# Editing a nanobody against a DOMON domain-containing protein

The target is a DOMON domain-containing protein from Spirochaetaceae.

Target sequence: MKKKFFLILMICLLSIPAFSEQRIEEKGFILVWETEADKLVVTLSAETTGWIAFGIGATSVMRDANIIMLWVDDEMGIAMAEDHFGTGKFKHASDIDLGGSQDVQVLTGRQTEDTTEITFTIPLDSGDEYDTVLERGEVYRLLLASNKSDKITWKHNSKYAADIEIR

Starting nanobody, numbered sequentially along the chain: EVQLVESGGGLVQAGGSLRLSCAASGSISSIKRMGWYRQAPGKQRVVVASISSGGSAKYSNSVKGRFTISRDNAKNTVYLQMNSLKPEDTAVYYCWLSDANFIYYWGQGTQVTVSS

This is the structural model for those sequences.
Amino acid sequence: MKKKFFLILMICLLSIPAFSEQRIEEKGFILVWETEADKLVVTLSAETTGWIAFGIGATSVMRDANIIMLWVDDEMGIAMAEDHFGTGKFKHASDIDLGGSQDVQVLTGRQTEDTTEITFTIPLDSGDEYDTVLERGEVYRLLLASNKSDKITWKHNSKYAADIEIR
Amino acid sequence: EVQLVESGGGLVQAGGSLRLSCAASGSISSIKRMGWYRQAPGKQRVVVASISSGGSAKYSNSVKGRFTISRDNAKNTVYLQMNSLKPEDTAVYYCWLSDANFIYYWGQGTQVTVSS
Repeated sequence: MKKKFFLILMICLLSIPAFSEQRIEEKGFILVWETEADKLVVTLSAETTGWIAFGIGATSVMRDANIIMLWVDDEMGIAMAEDHFGTGKFKHASDIDLGGSQDVQVLTGRQTEDTTEITFTIPLDSGDEYDTVLERGEVYRLLLASNKSDKITWKHNSKYAADIEIR
Repeated sequence: EVQLVESGGGLVQAGGSLRLSCAASGSISSIKRMGWYRQAPGKQRVVVASISSGGSAKYSNSVKGRFTISRDNAKNTVYLQMNSLKPEDTAVYYCWLSDANFIYYWGQGTQVTVSS
């Protein structure tokens, strides 16, 4: 079972049972998050070999969300990330193009024939005007998306939204 | 803290050459791979080349035969020799490395501009 194999790999790090873990499994997405010091540690998995995306702090659809675009490079097999910001309900742009900084850090990433899983961190407070400050104990709008292509300019094929607490 | 400092960028005519270098410093446990990616304005970043600690190199199809990656393990430095440059090679070039814990670090970038 590919899901069980995925989970076994995560458990082998042994970091998950030692932390206050939160988890969502919906619409083919698996999301795990936890806080460590001044960072949010996130593992996102989706049923695709294309890009996957994690957004947090939206005020209306994508507006004001910190959006992390993630993919595994087809040629090199290296996990990549881009930090984006929701400039409107249906628009987002790279933090670099907006004059901000790239504060996402990729820890690991892997891709099977039908699944992408990437673990990354973002600071709870980057000091960047384009990033939502995340406070422990607060609730934020979560956005998840995926696409069959690694080309970020394509519309997503799948999406999920919910409110989550950052513990 | 890990710091990656790129140098060697600049303006060059098509068909010309540039050599980029990137030195890593700070609290690095052990460097596994080093490499380069590039990003042009308004475009997605793409991996250009990588090299293992043992010297095994990989290249994107767009630069094979024109670019050569090398590294000096004693200096924690990676190089990118870029020959036969084309206008589509115009981008900010960033070095990156991965450590023994598979954590990735990224540099601040150096501009390469290839005029026609």

All structures and outcomes here come from computation, and none has been measured.

## CDR2 and CDR3 at the target's loop and strands

Q: Does changing binder lysine 58 to glycine weaken or strengthen the predicted grip on the target?

A: It weakens the predicted grip. Lys58, in CDR2, rests against Met76 in a target loop, and the mutant has no reliably modelled pose. Glycine removes the hydrocarbon stem that can lie along a methionine and also loosens the backbone, either of which may explain the loss. The starting design is kept.

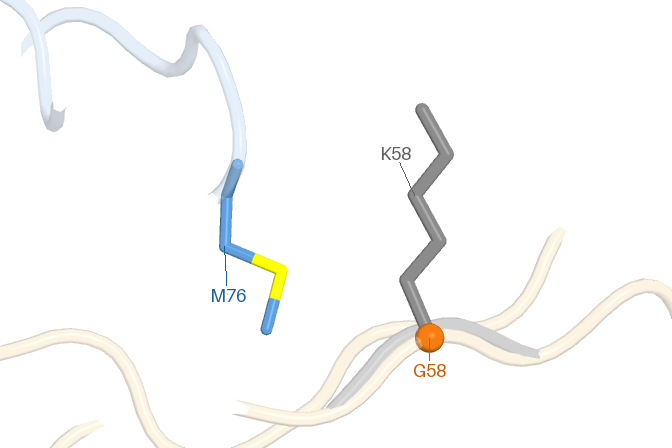
Lysine 58 to glycine beside target Met76, with the old side chain gray, the new one orange and the target blue. Throughout, dashed lines are the polar contacts of just the one model drawn; some don't hold up in repeat predictions, and the text doesn't count them.

Q: True or false: relative to the best design so far, changing binder tyrosine 104 to alanine would favor predicted binding.

A: False; it is predicted to disfavor binding. Tyr104, in CDR3, lies against target Ile78, while its backbone hydrogen-bonds to target Gln105 and Val106. The mutant cannot be placed with confidence. Alanine could in principle keep the backbone bonds, so the missing ring is the likelier cause. Tyr104 stays.

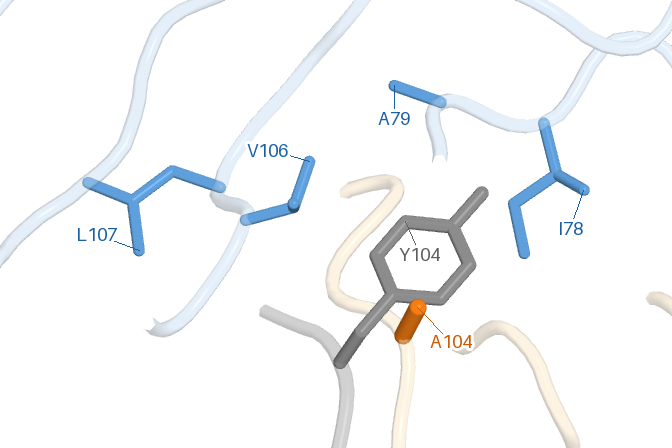
Tyrosine 104 to alanine, with target Ile78, Ala79, Val106 and Leu107.

Q: What consequence does changing binder serine 50 to tyrosine and tryptophan 96 to tyrosine have for binding?

A: Predicted binding becomes weaker. Ser50 only grazes target Met76, whereas Trp96 sits against target Ile78. Tyrosine might crowd the first site or cover the isoleucine less well at the second, but the new pose is uncertain and the effects cannot be separated. Neither edit is kept.

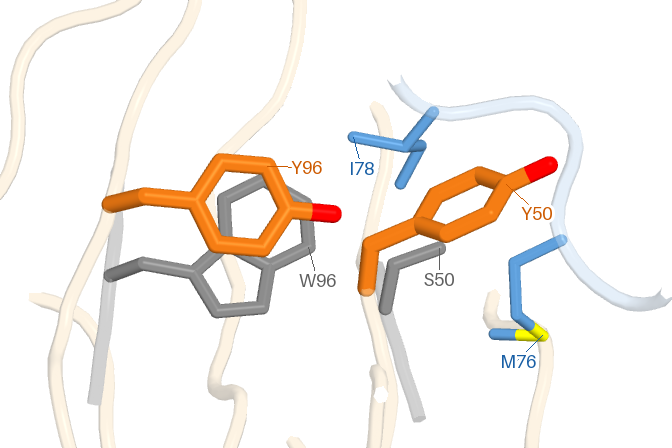
Serine 50 to tyrosine and tryptophan 96 to tyrosine, with target Met76 and Ile78.

Q: Does the mutant changing binder isoleucine 103 to serine outperform the best design so far?

A: No, they are predicted to perform about alike. Ile103 leans on target Gln105 and Leu107. Since a small polar residue does about as well, this packing may contribute little, although no dependable pose shows what serine does instead. The starting design remains the best so far.

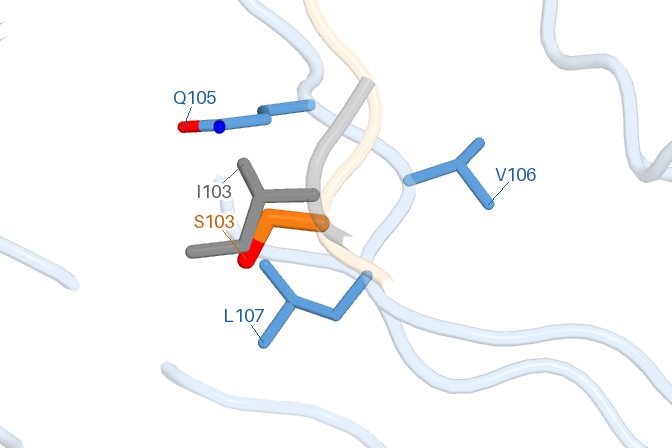
Isoleucine 103 to serine, with target Gln105, Val106 and Leu107.

Q: Is binding preserved, improved or reduced after changing binder tyrosine 104 to serine?

A: It is predicted to be reduced. Serine offers a hydroxyl but lacks the broad ring that tyrosine lays against target Ile78. The mutant's contacts are unresolved, but a hydroxyl on a short side chain appears to be no substitute. The edit is dropped.

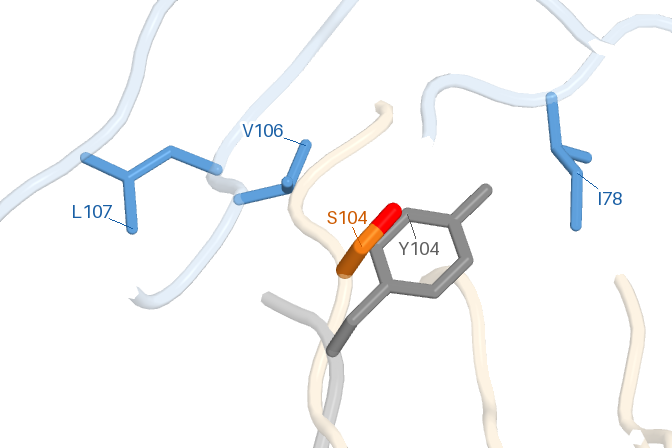
Tyrosine 104 to serine, with target Ile78, Val106 and Leu107.

Q: Does changing binder tyrosine 104 to serine together with tyrosine 105 to asparagine weaken or strengthen the grip?

A: It weakens the computed grip. Tyr105 only brushes target Gln105, while Tyr104 supplies packing against target Ile78. No trustworthy pose emerges. Serine at 104 is already unfavorable alone, so the result says little about asparagine except that it brings no rescue. Both tyrosines stay.

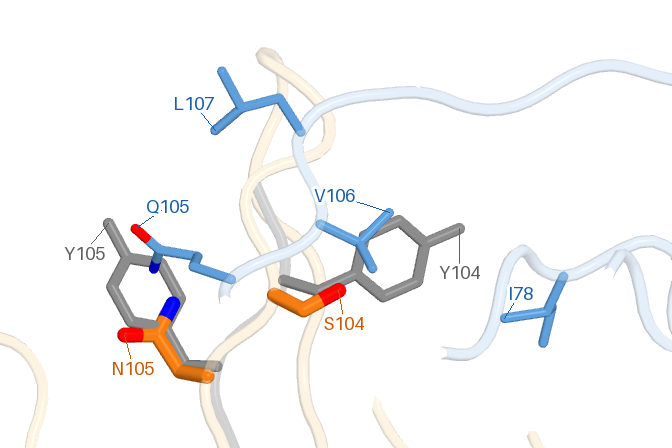
Tyrosine 104 to serine and tyrosine 105 to asparagine, with target Ile78, Gln105, Val106 and Leu107.

Q: True or false: relative to the best design so far, changing binder tyrosine 104 to isoleucine would favor predicted binding.

A: False; binding is expected to suffer. Isoleucine might seem a natural partner for target Ile78, yet the mutant settles into no clear pose. Hydrophobicity alone seems insufficient here, which points to tyrosine's flat shape, its reach or its hydroxyl. The starting design is retained.

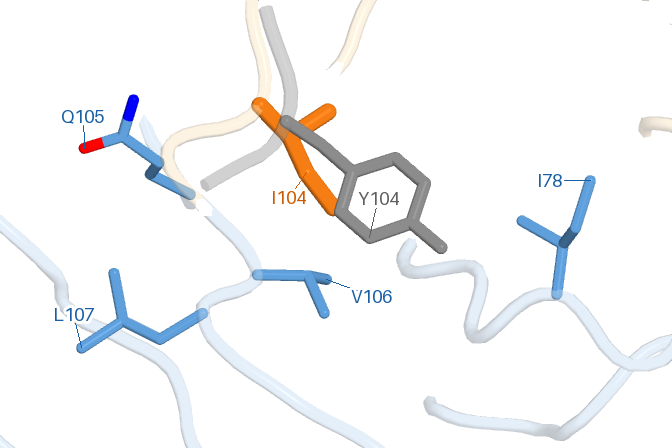
Tyrosine 104 to isoleucine, with target Ile78, Gln105, Val106 and Leu107.

Q: What consequence does changing binder isoleucine 103 to glutamate have for binding?

A: Predicted binding becomes far stronger, and this mutant is now the best design so far. Where Ile103 presses on target Gln105 and Leu107, Glu103 only skims target Leu107 and Thr108, and the binder shifts its pose. Binder Arg33 gains a hydrogen bond to the backbone of target Met76. In the binder's framework, Gln44 leaves target Trp71 and the backbones of Asp150 and Ile152, instead lying against target Glu82 and hydrogen-bonding to Ser94.

Glutamate's own light contacts do not explain the gain. It may instead favor an arrangement that suits the rest of the binder. In this pose, binder Ser50 hydrogen-bonds to the backbone of target Met76, and binder Tyr104 pairs its backbone with target Leu107 instead of Val106.

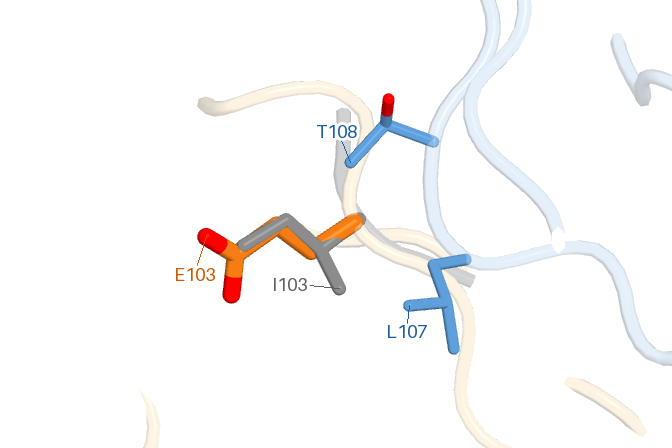
Isoleucine 103 to glutamate, with target Leu107 and Thr108.

## Around target Met76 and the strand from Leu107 to Arg110

Q: Does the mutant changing binder lysine 58 to tyrosine and phenylalanine 102 to serine outperform the best design so far?

A: No, it is predicted to underperform by a wide margin. Lys58 now lies against target Glu75, where a positive charge is plausibly welcome, and Phe102 lightly meets the target strand from Leu107 to Arg110. Losing either the charge or the ring at 102 could matter, but the mutant has no reliable pose. Both edits are discarded.

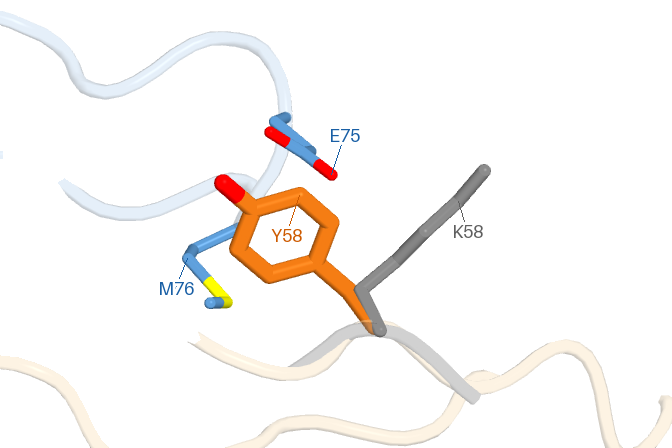
Lysine 58 to tyrosine, with target Glu75 and Met76.

Q: Is binding preserved, improved or reduced after changing binder serine 50 to leucine and phenylalanine 102 to tryptophan?

A: It is greatly reduced in the prediction. Ser50 touches target Met76 and hydrogen-bonds to its backbone, a bond that leucine's side chain cannot make. Tryptophan adds bulk where Phe102 only grazes the target strand. With both changed and the pose uncertain, neither can be singled out, and neither is kept.

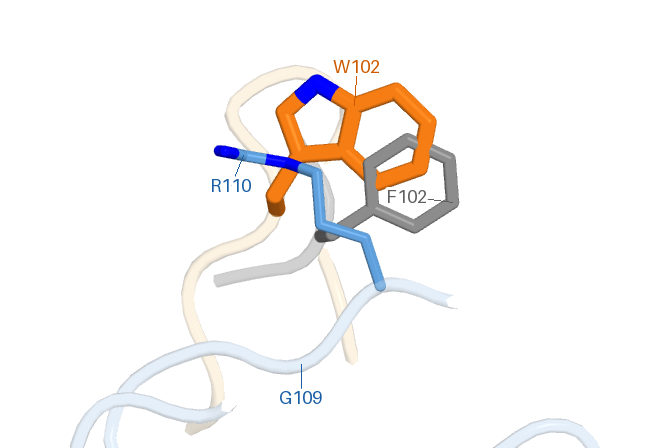
Phenylalanine 102 to tryptophan, with target Gly109 and Arg110.

Q: Does changing binder arginine 33 to alanine and serine 98 to glutamate weaken or strengthen the grip?

A: It weakens the modelled grip. Arg33, in CDR1, hydrogen-bonds to the backbone of target Met76, whereas alanine makes no consistent contact. Ser98 brushes target Gly77, and glutamate adds only a faint touch on Gly109.

Elsewhere, binder Ser50 loses its bond to target Met76, binder Lys58 trades packing on target Glu75 for a bond to its backbone, and binder Tyr104 gains a bond to the backbone of target Gly77. These gains may fail to offset the looser hold on Met76, though the added negative charge could also contribute. Arg33 and Ser98 stay.

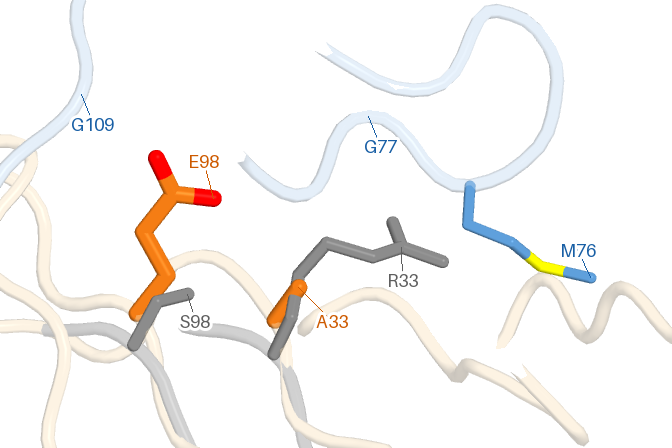
Arginine 33 to alanine and serine 98 to glutamate, with target Met76, Gly77 and Gly109.

Q: True or false: relative to the best design so far, changing binder tyrosine 59 to valine and tyrosine 104 to methionine would favor predicted binding.

A: False; predicted binding is much weaker. Tyr59 scarcely reaches target Met76. Tyr104, however, now nestles among target Ile78, Ala79, Val106 and Thr108 and hydrogen-bonds to the backbone of Ala79. Methionine has neither ring nor hydroxyl, making it a plausible cause, but the pose is unresolved and valine may share responsibility. Both edits are dropped.

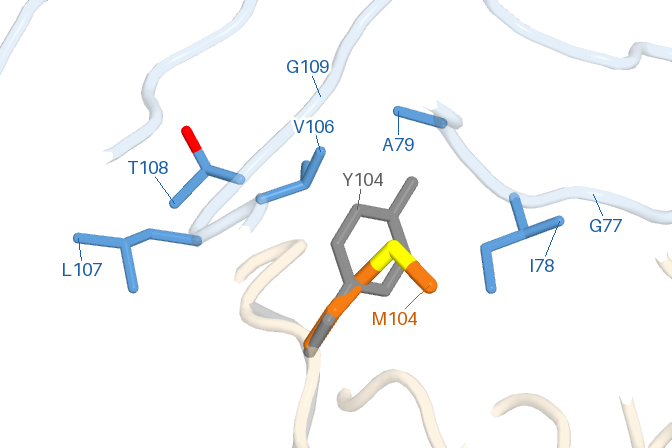
Tyrosine 104 to methionine, with target Gly77 to Ala79 and Val106 to Gly109.

Q: What consequence does changing binder serine 50 to alanine and phenylalanine 102 to leucine have for binding?

A: Computed binding becomes far weaker. Alanine removes the hydroxyl that bonds to the backbone of target Met76, and leucine removes the aromatic ring near target Gly109 and Arg110. No confident placement results. Crowding at 50 is unlikely with alanine, leaving the lost bond, the change at 102 or both as candidates. Neither edit is kept.

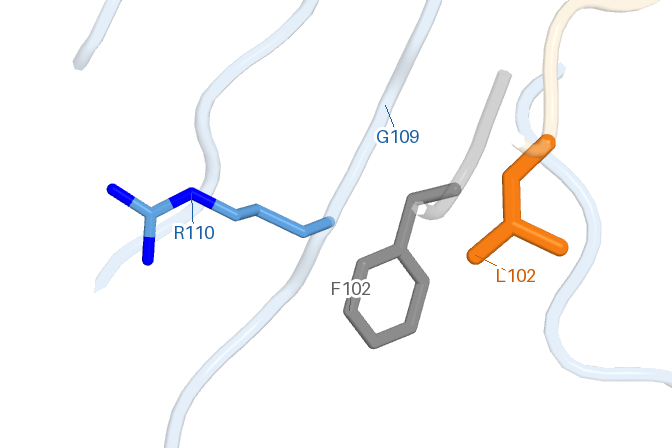
Phenylalanine 102 to leucine, with target Gly109 and Arg110.

## CDR3 beside target Ile78 and Gly109

Q: Does the mutant changing binder tyrosine 104 to phenylalanine outperform the best design so far?

A: No, it is predicted to fall far short. Phenylalanine keeps the ring and lacks only the hydroxyl that bonds to the backbone of target Ala79, yet the mutant has no dependable pose. This edit isolates the hydroxyl and suggests that its hydrogen bond anchors CDR3. Tyr104 stays.

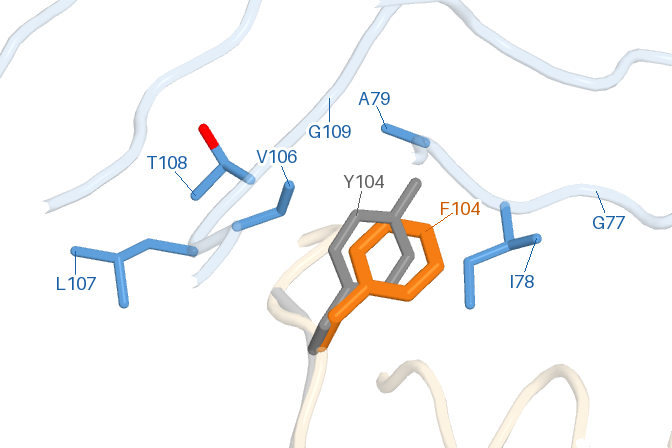
Tyrosine 104 to phenylalanine, with target Gly77 to Ala79 and Val106 to Gly109.

Q: Is binding preserved, improved or reduced after changing binder phenylalanine 102 to tyrosine and glutamate 103 to arginine?

A: It is predicted to improve, and both edits enter the best design so far. Where Phe102 only skims the strand, Tyr102 lies against target Arg110 and forms a backbone-to-backbone hydrogen bond with Gly109. Arg103, like glutamate, hardly touches target Leu107 and Thr108. Binder Tyr104 gains a bond to the backbone of target Gly77 and loses its packing on Val106.

Closer pairing with the strand may explain the improvement, but neither edit can be credited alone. The tolerance of a charge reversal suggests that the earlier gain at 103 does not rest specifically on negative charge.

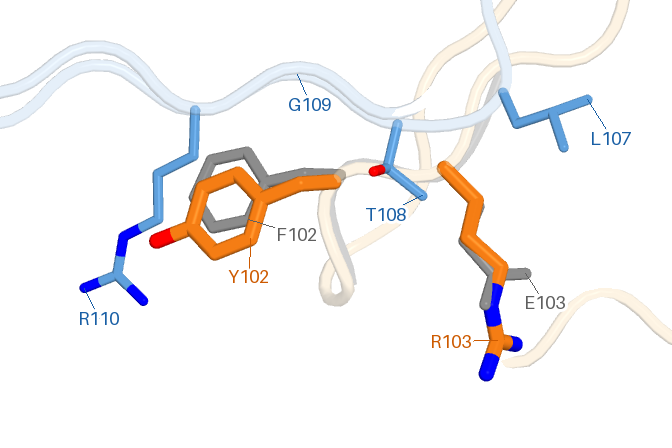
Phenylalanine 102 to tyrosine and glutamate 103 to arginine, with target Leu107 to Arg110.

Q: Does changing binder tryptophan 96 to serine and arginine 103 to aspartate weaken or strengthen the grip?

A: It sharply weakens the predicted grip. Trp96 covers target Gly77 and Ile78 with a broad surface that serine cannot supply, while Arg103 makes only glancing contact. Because 103 accommodates either charge, the lost tryptophan is the likelier cause, although the pose is uncertain and aspartate is not tested alone. Neither edit is carried forward.

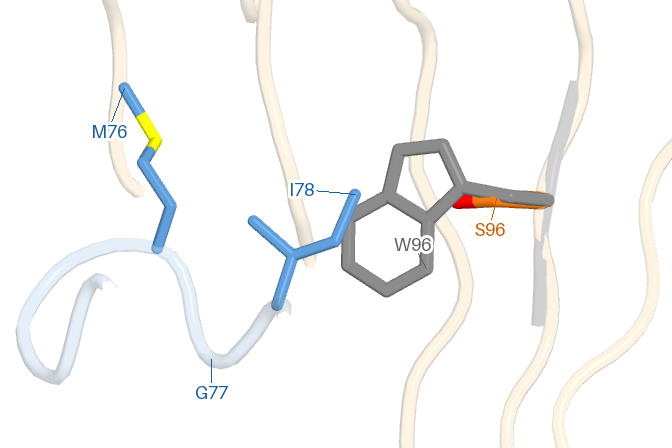
Tryptophan 96 to serine, with target Met76, Gly77 and Ile78.

Q: True or false: relative to the best design so far, changing binder tyrosine 59 to leucine and tyrosine 104 to phenylalanine would favor predicted binding.

A: False; binding is expected to be far weaker. Tyr59 only brushes target Met76, but the Tyr104 hydroxyl now bonds to the backbones of target Gly77 and Ala79. The mutant cannot be placed reliably. The result fits the earlier cost of removing that hydroxyl alone, though leucine may add to it. Both tyrosines remain.

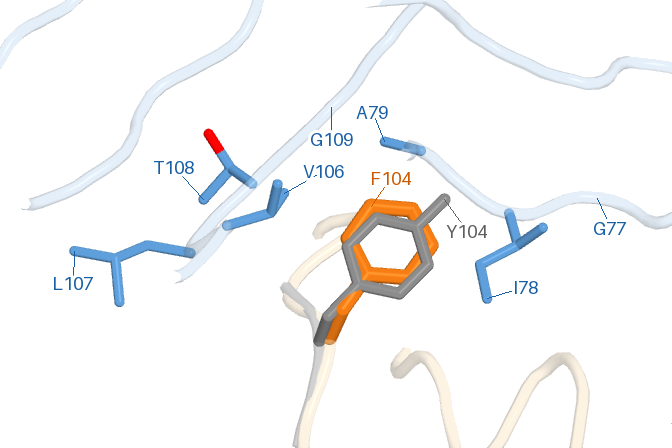
Tyrosine 104 to phenylalanine, beside target Gly77 to Ala79 and Val106 to Gly109.

## The whole interface

The best design overall differs from the start by phenylalanine 102 to tyrosine and isoleucine 103 to arginine. It is predicted to bind far better than the starting nanobody, and its interface is modelled with moderate confidence.

Final sequence: EVQLVESGGGLVQAGGSLRLSCAASGSISSIKRMGWYRQAPGKQRVVVASISSGGSAKYSNSVKGRFTISRDNAKNTVYLQMNSLKPEDTAVYYCWLSDANYRYYWGQGTQVTVSS

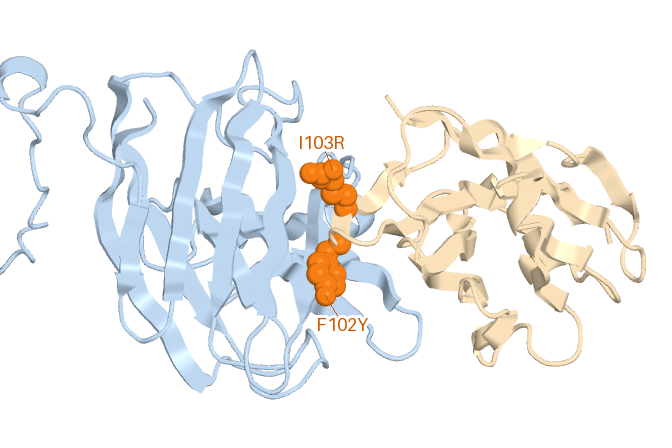
The final complex, with the target pale blue, the binder pale orange and the changed side chains, Tyr102 and Arg103, as orange spheres.

The predictions favor a binder that covers target Ile78 with aromatic rings and hydrogen-bonds to the nearby target backbone. The clearest preference is for tyrosine at binder position 104, whose ring packs, whose hydroxyl reaches target Gly77 and Ala79, and whose backbone pairs with target Leu107. Binder Trp96 also covers Ile78, helped by the unedited framework residues Val47 and Trp106.

Along the target strand, the predictions favor binder Tyr102 together with Arg103. A long charged side chain appears to suit 103 better than isoleucine, despite making little contact. At the target loop, they favor keeping binder Arg33 and Ser50 as hydrogen-bond partners for the Met76 backbone, and binder Lys58 beside target Glu75.

The edits to avoid, on these predictions, are replacing binder Tyr104, even with phenylalanine, and stripping the side chain from Lys58. Shrinking Trp96, replacing Ser50 or Arg33, and putting serine, leucine or tryptophan at 102 also look unfavorable, though that evidence comes only from paired edits.